# Editing a minibinder against the EH domain of UBA domain-containing protein 8

The target was the EH domain of UBA domain-containing protein 8 from *Schizosaccharomyces pombe*.

Target sequence: DRSNFYQLFSKIDNENKGYIVGGEAVPFFMASHLDSEELARIWDTVDTQDRGYIDKDEFAVAMEIIKLRLSGKSLASILAYDDNPTEPTMQQNLVSDDT

Starting binder sequence: SPEAEEALRLIDEYIQSPEFRRAFARIARRYSRGMGADPEDSEEEAERNLFRFLEIFRFAVEEMRDSEDFLFFIKLLKSLIQGVEEEIRAEQ

This is the structural model for those sequences.
Amino acid sequence: DRSNFYQLFSKIDNENKGYIVGGEAVPFFMASHLDSEELARIWDTVDTQDRGYIDKDEFAVAMEIIKLRLSGKSLASILAYDDNPTEPTMQQNLVSDDT
Amino acid sequence: SPEAEEALRLIDEYIQSPEFRRAFARIARRYSRGMGADPEDSEEEAERNLFRFLEIFRFAVEEMRDSEDFLFFIKLLKSLIQGVEEEIRAEQ
């Protein structure tokens, strides 16, 4: 149930543009205590069209990922799901990090 | 509820702390670069986004306390506060 995340989104997006930019989302992402690389991975995951902003559904997915992370799951585990793996394995599971 | 009352006190306490707001702004600008932010984002814009965040969590405490996500929202608020305080301590 994503209705609470949609309510948060509407408060962030008080002009009702239908999207929010990264600076508006940052406090919510920072609250996860993930380092900036991990947050960038979450952002890139949900900003699927690489537009530099996210809509309410993408925000809700990001908040679900953060919720799972704060419950103790690793980011790699959360992002490694198997729902529709046409090309995503290289994209999802590259955990050998370069800065 | 006692969790809600504590959250409101925390919001009021930290929104008035210049040291907290400045530390938040430094951290937020670092993180926002990886999230598509405009590199010209100012410390003032980061402080406005913090202010908006805290006011949104006040709304969540007042309007969403029966939600299954209420405790998660409280955890987010406390985690933000803790992360900024850790940054302040690390600079000292």

None of these binders was made or assayed, so every structure and binding outcome is a prediction.

## Candidate 1: Ala28Val

With Ala28Val, the binder's predicted association with the target seemed to hold. On binder helix 2, alanine had only grazed target Val26 and Met30, whereas the larger valine rested against Met30. Nearby, binder Met35 lost its backbone hydrogen bond to target Trp43, which may have offset the added packing. The starting design remained the baseline.

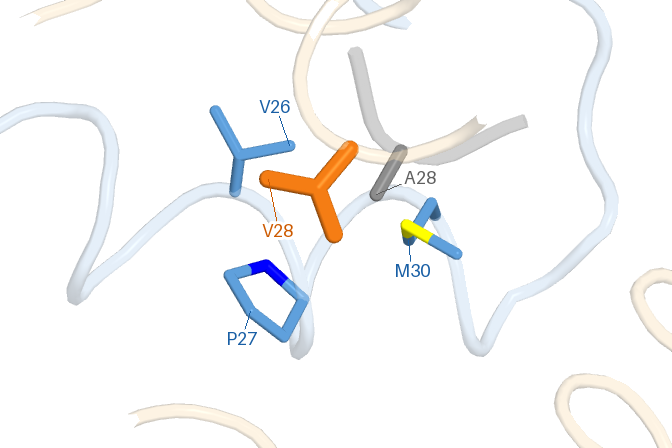
Ala28Val beside target Val26, Pro27 and Met30, with the old side chain in gray, the new one in orange and target residues in blue. These views use one predicted model apiece and draw its polar contacts as dashes; only those that persist from model to model count as bonds in the text.

## Candidate 2: Phe24Ile/Phe53Trp/Lys75Trp

When the binder underwent Phe24Ile/Phe53Trp/Lys75Trp, the complex was predicted to form about as readily. Binder Ile24 kept target Met30 but lost Pro27, while binder Trp53 kept target Pro27 but lost Phe28. On helix 4, binder Trp75 traded lysine's hydrogen bond to the target Leu70 backbone for packing against Ser32 and Leu70. Gains and losses may have cancelled, and the edits were dropped.

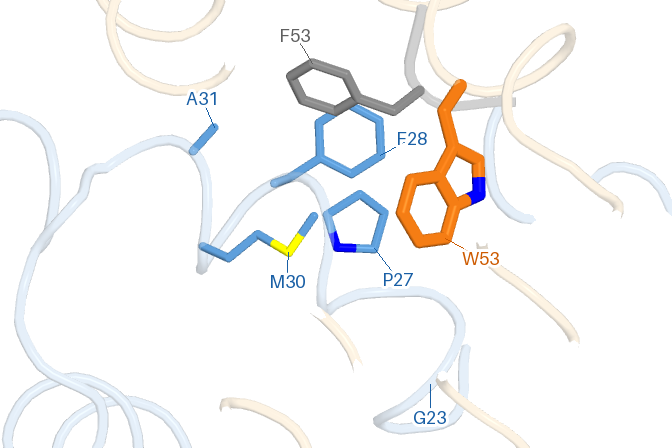
Phe53Trp with target Pro27, Phe28, Met30 and Ala31.

## Candidate 3: Ala28Arg/Lys75Ile/Ser79Met

Ala28Arg/Lys75Ile/Ser79Met: essentially no change in predicted binding. Binder Arg28 hydrogen-bonded to the backbone of target Gly23 and lay against Met30. Binder Met79 spread over target Ser32, His33 and Leu70, giving up serine's contact with Ala31. Binder Ile75, with no side-chain donor, lost the hydrogen bond to target Leu70. The baseline stood.

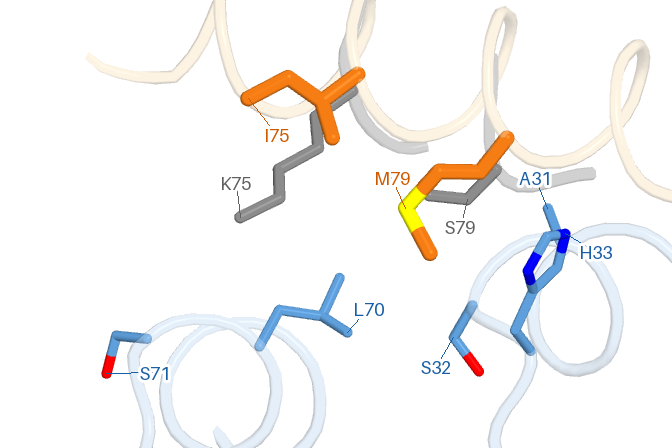
Ser79Met and Lys75Ile with target Ala31, Ser32, His33 and Leu70.

## Candidate 4: Ser79Asn

The computed effect of Ser79Asn on binding was favorable. On binder helix 4, serine had touched target Ala31 and made a backbone hydrogen bond to His33. Asparagine packed against both and hydrogen-bonded to the Ala31 backbone, although the backbone bonds from binder positions 79 and 83 to target His33 disappeared. The longer amide probably helped by reaching a backbone carbonyl that serine had not engaged. This candidate became the baseline.

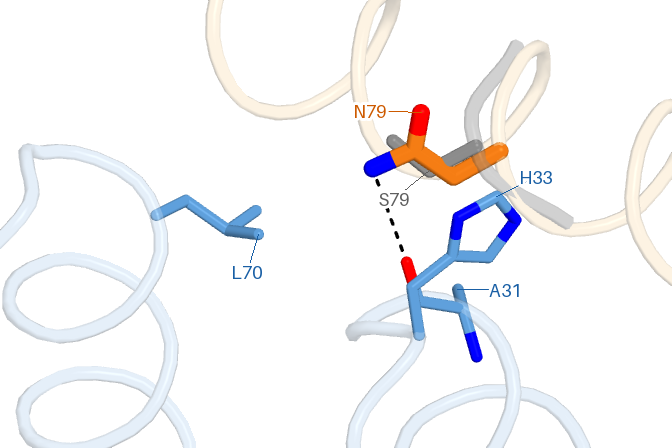
Ser79Asn with target Ala31, His33 and Leu70.

## Candidate 5: Met64Asn

Variant Met64Asn, modelled against the target, showed a large loss in affinity. From the binder loop between helices 3 and 4, methionine had lain along target Asn4 and Gln7; asparagine only brushed Gln7. Although both target residues are polar, the site seemed to need the reach of a long, flexible side chain. The baseline kept Met64.

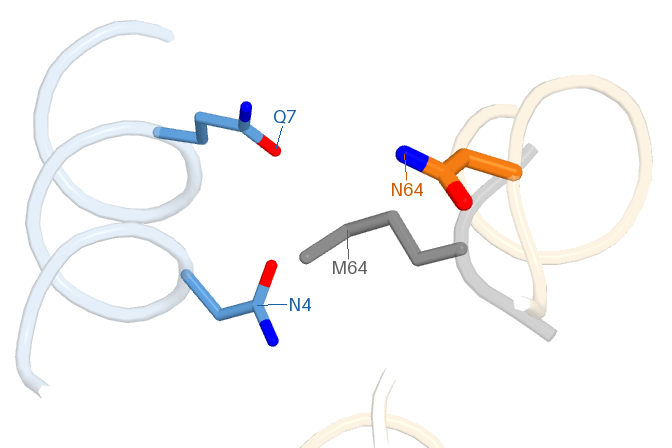
Met64Asn with target Asn4 and Gln7.

## Candidate 6: Met64Leu/Lys75Tyr/Asn79Val

With Met64Leu/Lys75Tyr/Asn79Val, predicted association seemed to deteriorate sharply. Binder Leu64 scarcely reached target Asn4 and Gln7, and binder Val79 lost both the hydrogen bond to target Ala31 and the contact with His33. Binder Tyr75 kept target Leu70 and added Leu94. The losses at binder positions 64 and 79 were plausible causes, but their shares could not be separated. None of the edits was kept.

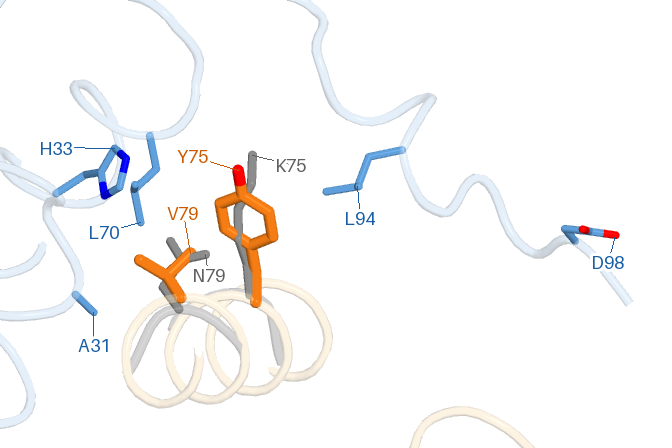
Asn79Val and Lys75Tyr with target Ala31, His33, Leu70 and Leu94.

## Candidate 7: Phe59Lys

When the binder underwent Phe59Lys, the complex was expected to form less readily. The phenylalanine on binder helix 3 had leaned on target Lys11, while its replacement found no lasting partner. A lysine's hydrocarbon stem offers a good surface for an aromatic ring, and losing that packing on the target probably explained the decline. The baseline kept Phe59.

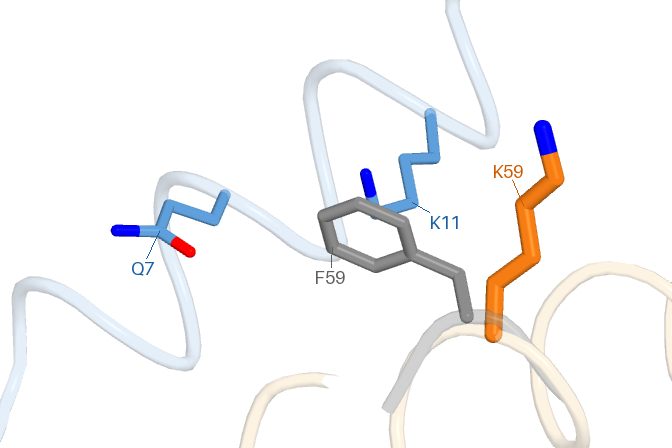
Phe59Lys with target Gln7 and Lys11.

## Candidate 8: Tyr31Met/Phe53Met/Asn79Leu

Tyr31Met/Phe53Met/Asn79Leu: a worse binder, by prediction. Binder Met31 held target Ser36 and Leu39 but lost Met30, while binder Met53 added target Ile12 and Glu24 to its existing partners. Binder Leu79 still touched target Ala31 and His33, but its side chain could not donate a hydrogen bond. That loss may have mattered, though it was not isolated. The baseline was unchanged.

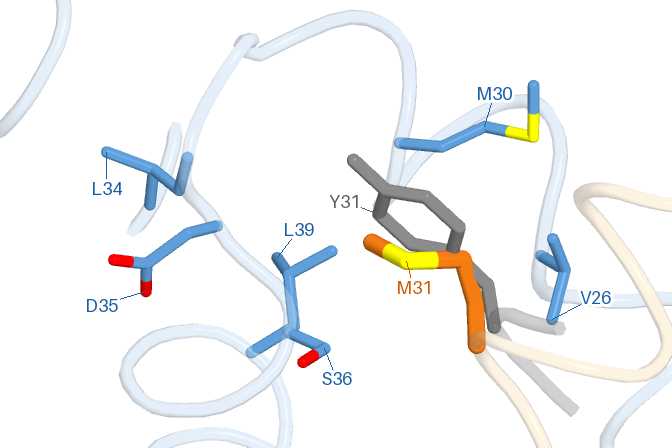
Tyr31Met with target Met30, Ser36 and Leu39.

## Candidate 9: Tyr31Leu/Asp38Gly/Lys75Arg

The effect of Tyr31Leu/Asp38Gly/Lys75Arg on modelled binding was favorable. Binder Leu31 covered target Met30, Ser36 and Leu39, as the bulkier tyrosine had. In a binder loop, Gly38 replaced an aspartate with no stable target contact and just grazed target Gly52. Binder Arg75 kept lysine's packing against target Leu70 and added a hydrogen bond to its backbone.

The new bond, a more compact hydrophobic fit or a freer loop could each have contributed. All three edits entered the baseline.

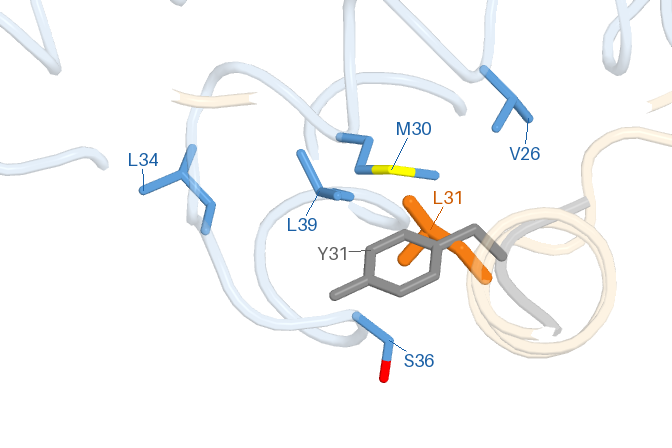
Tyr31Leu with target Met30, Ser36 and Leu39.

## Candidate 10: Ile27Leu/Ile56Val/Gln82Glu

Variant Ile27Leu/Ile56Val/Gln82Glu, modelled against the target, showed about the same affinity. Binder Leu27 preserved the contact with target Met30. Binder Val56, though smaller than isoleucine, touched target Leu8 and Phe28 as well as Lys11 and Ile12. Binder Glu82 largely withdrew from target His33. The edits were not carried forward.

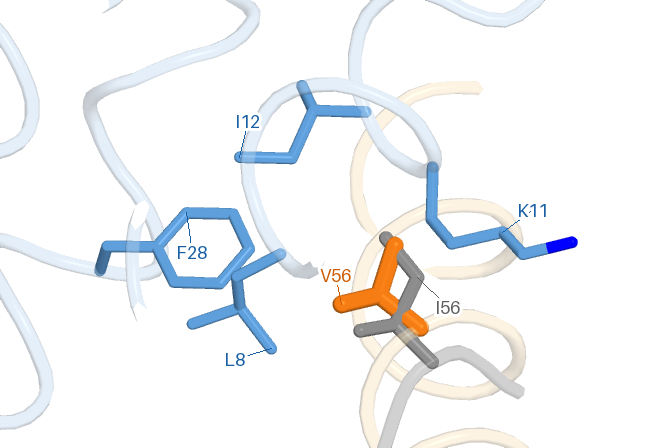
Ile56Val with target Leu8, Lys11, Ile12 and Phe28.

## Candidate 11: Ile27Leu

With Ile27Leu alone, predicted association seemed to hold. Both isomers reached from binder helix 2 to target Met30, whose flexible side chain apparently accommodated either branching pattern. The baseline kept Ile27.

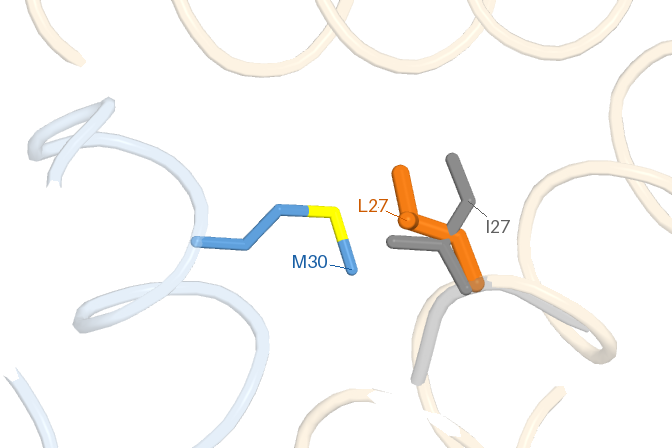
Ile27Leu with target Met30.

## Candidate 12: Phe59Asn

When the binder underwent Phe59Asn, the complex was predicted to form less readily. The short amide lost the ring's contact with target Lys11, and a new salt bridge from binder Glu63 to that lysine did not compensate. Since neutral asparagine and charged lysine both fell short, missing ring packing was a likelier shared cause than charge repulsion. The edit was dropped.

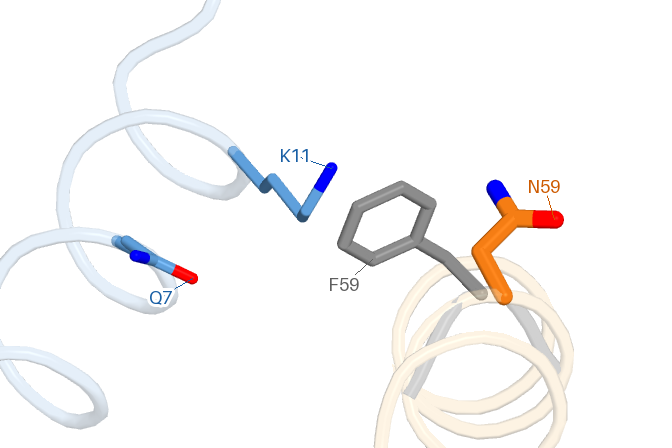
Phe59Asn with target Gln7 and Lys11.

## Candidate 13: Met35Leu

Met35Leu: no appreciable change in computed binding. On binder helix 2, methionine had nestled among target Phe29, Leu39 and Trp43, whereas leucine met Leu39 and Ala40. Binder Leu31 picked up target Phe29, perhaps making up for part of the lost aromatic contact. The baseline kept Met35.

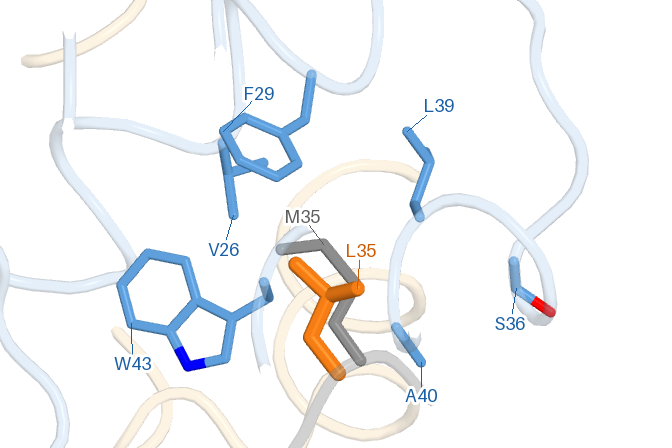
Met35Leu with target Phe29, Leu39, Ala40 and Trp43.

## Candidate 14: Ala60Val

The predicted effect of Ala60Val on binding was slightly favorable. On binder helix 3, alanine had made no consistent target contact, and valine only skimmed target Leu8. A little more hydrophobic bulk may have helped, but so faint a contact did not clearly explain the gain. Val60 joined the baseline.

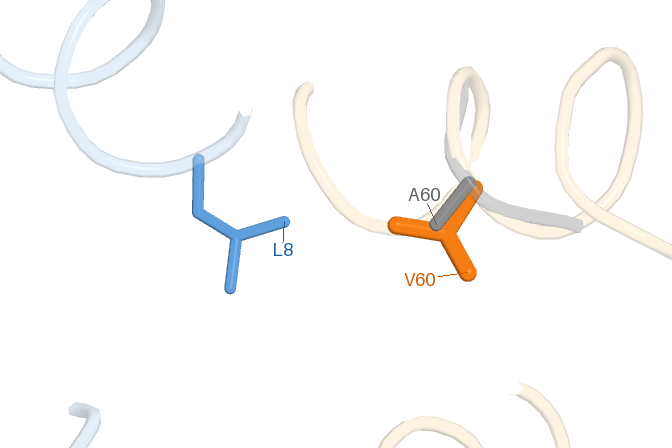
Ala60Val with target Leu8.

## Candidate 15: Ile27Leu/Asp41Leu/Ile56Val

Variant Ile27Leu/Asp41Leu/Ile56Val, assessed against the target, showed little change in predicted affinity. Binder Leu27 again met target Met30, and the binder's loop residue Leu41 settled against target Gly23, which aspartate had hardly reached. Binder Val56 kept target Lys11 and Ile12 but this time lost Leu8, suggesting that its contacts depended on context. The baseline stood.

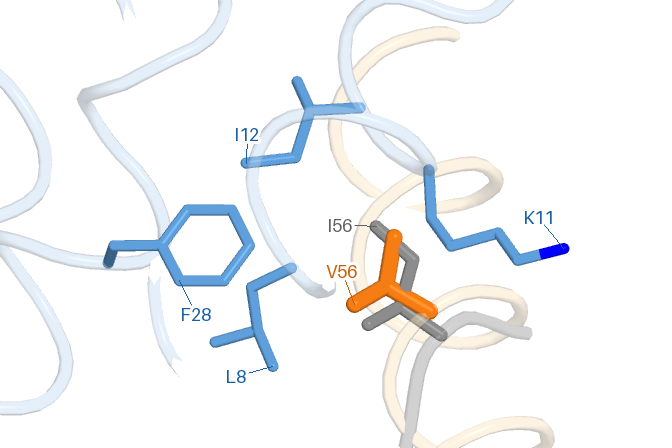
Ile56Val with target Leu8, Lys11, Ile12 and Phe28.

## The final design

The best design was candidate 14, which carried Tyr31Leu/Asp38Gly/Ala60Val/Lys75Arg/Ser79Asn. It was predicted to bind far better than the start, with a confidently modelled interface.

Final binder sequence: SPEAEEALRLIDEYIQSPEFRRAFARIARRLSRGMGAGPEDSEEEAERNLFRFLEIFRFVVEEMRDSEDFLFFIRLLKNLIQGVEEEIRAEQ

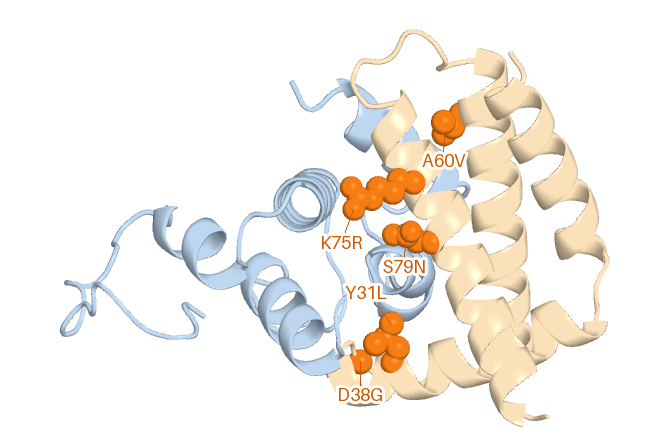
The final complex, with the target in pale blue, the binder in pale orange and side chains that differ from the start as orange spheres.

## What the predictions favored

The predictions favored a broad hydrophobic face on the binder. Its Phe24, Ile27, Leu31 and Leu80 gathered around target Met30, and its Met35 reached target Leu39 and Trp43. Binder Phe53 and Phe57 covered target Phe28, while binder Phe72 and Phe73 met target Phe5. Leucine served about equally at binder positions 27 and 35. Binder positions 57, 72, 73 and 80 were never varied, nor was Asp69, which formed a salt bridge with target Lys67, so their roles rested on the models alone.

On helix 4, the predictions favored side chains that donate hydrogen bonds to the target backbone: binder Asn79 to target Ala31 and, less certainly because it came with other edits, binder Arg75 to target Leu70. Valine at binder position 60 added a slight advantage.

They also favored keeping the ring of binder Phe59 against target Lys11 and the long binder Met64 against target Asn4 and Gln7. The binder edits to avoid were polar replacements at 59, shorter side chains at 64 and, judging only from combined edits, nonpolar replacements for Asn79.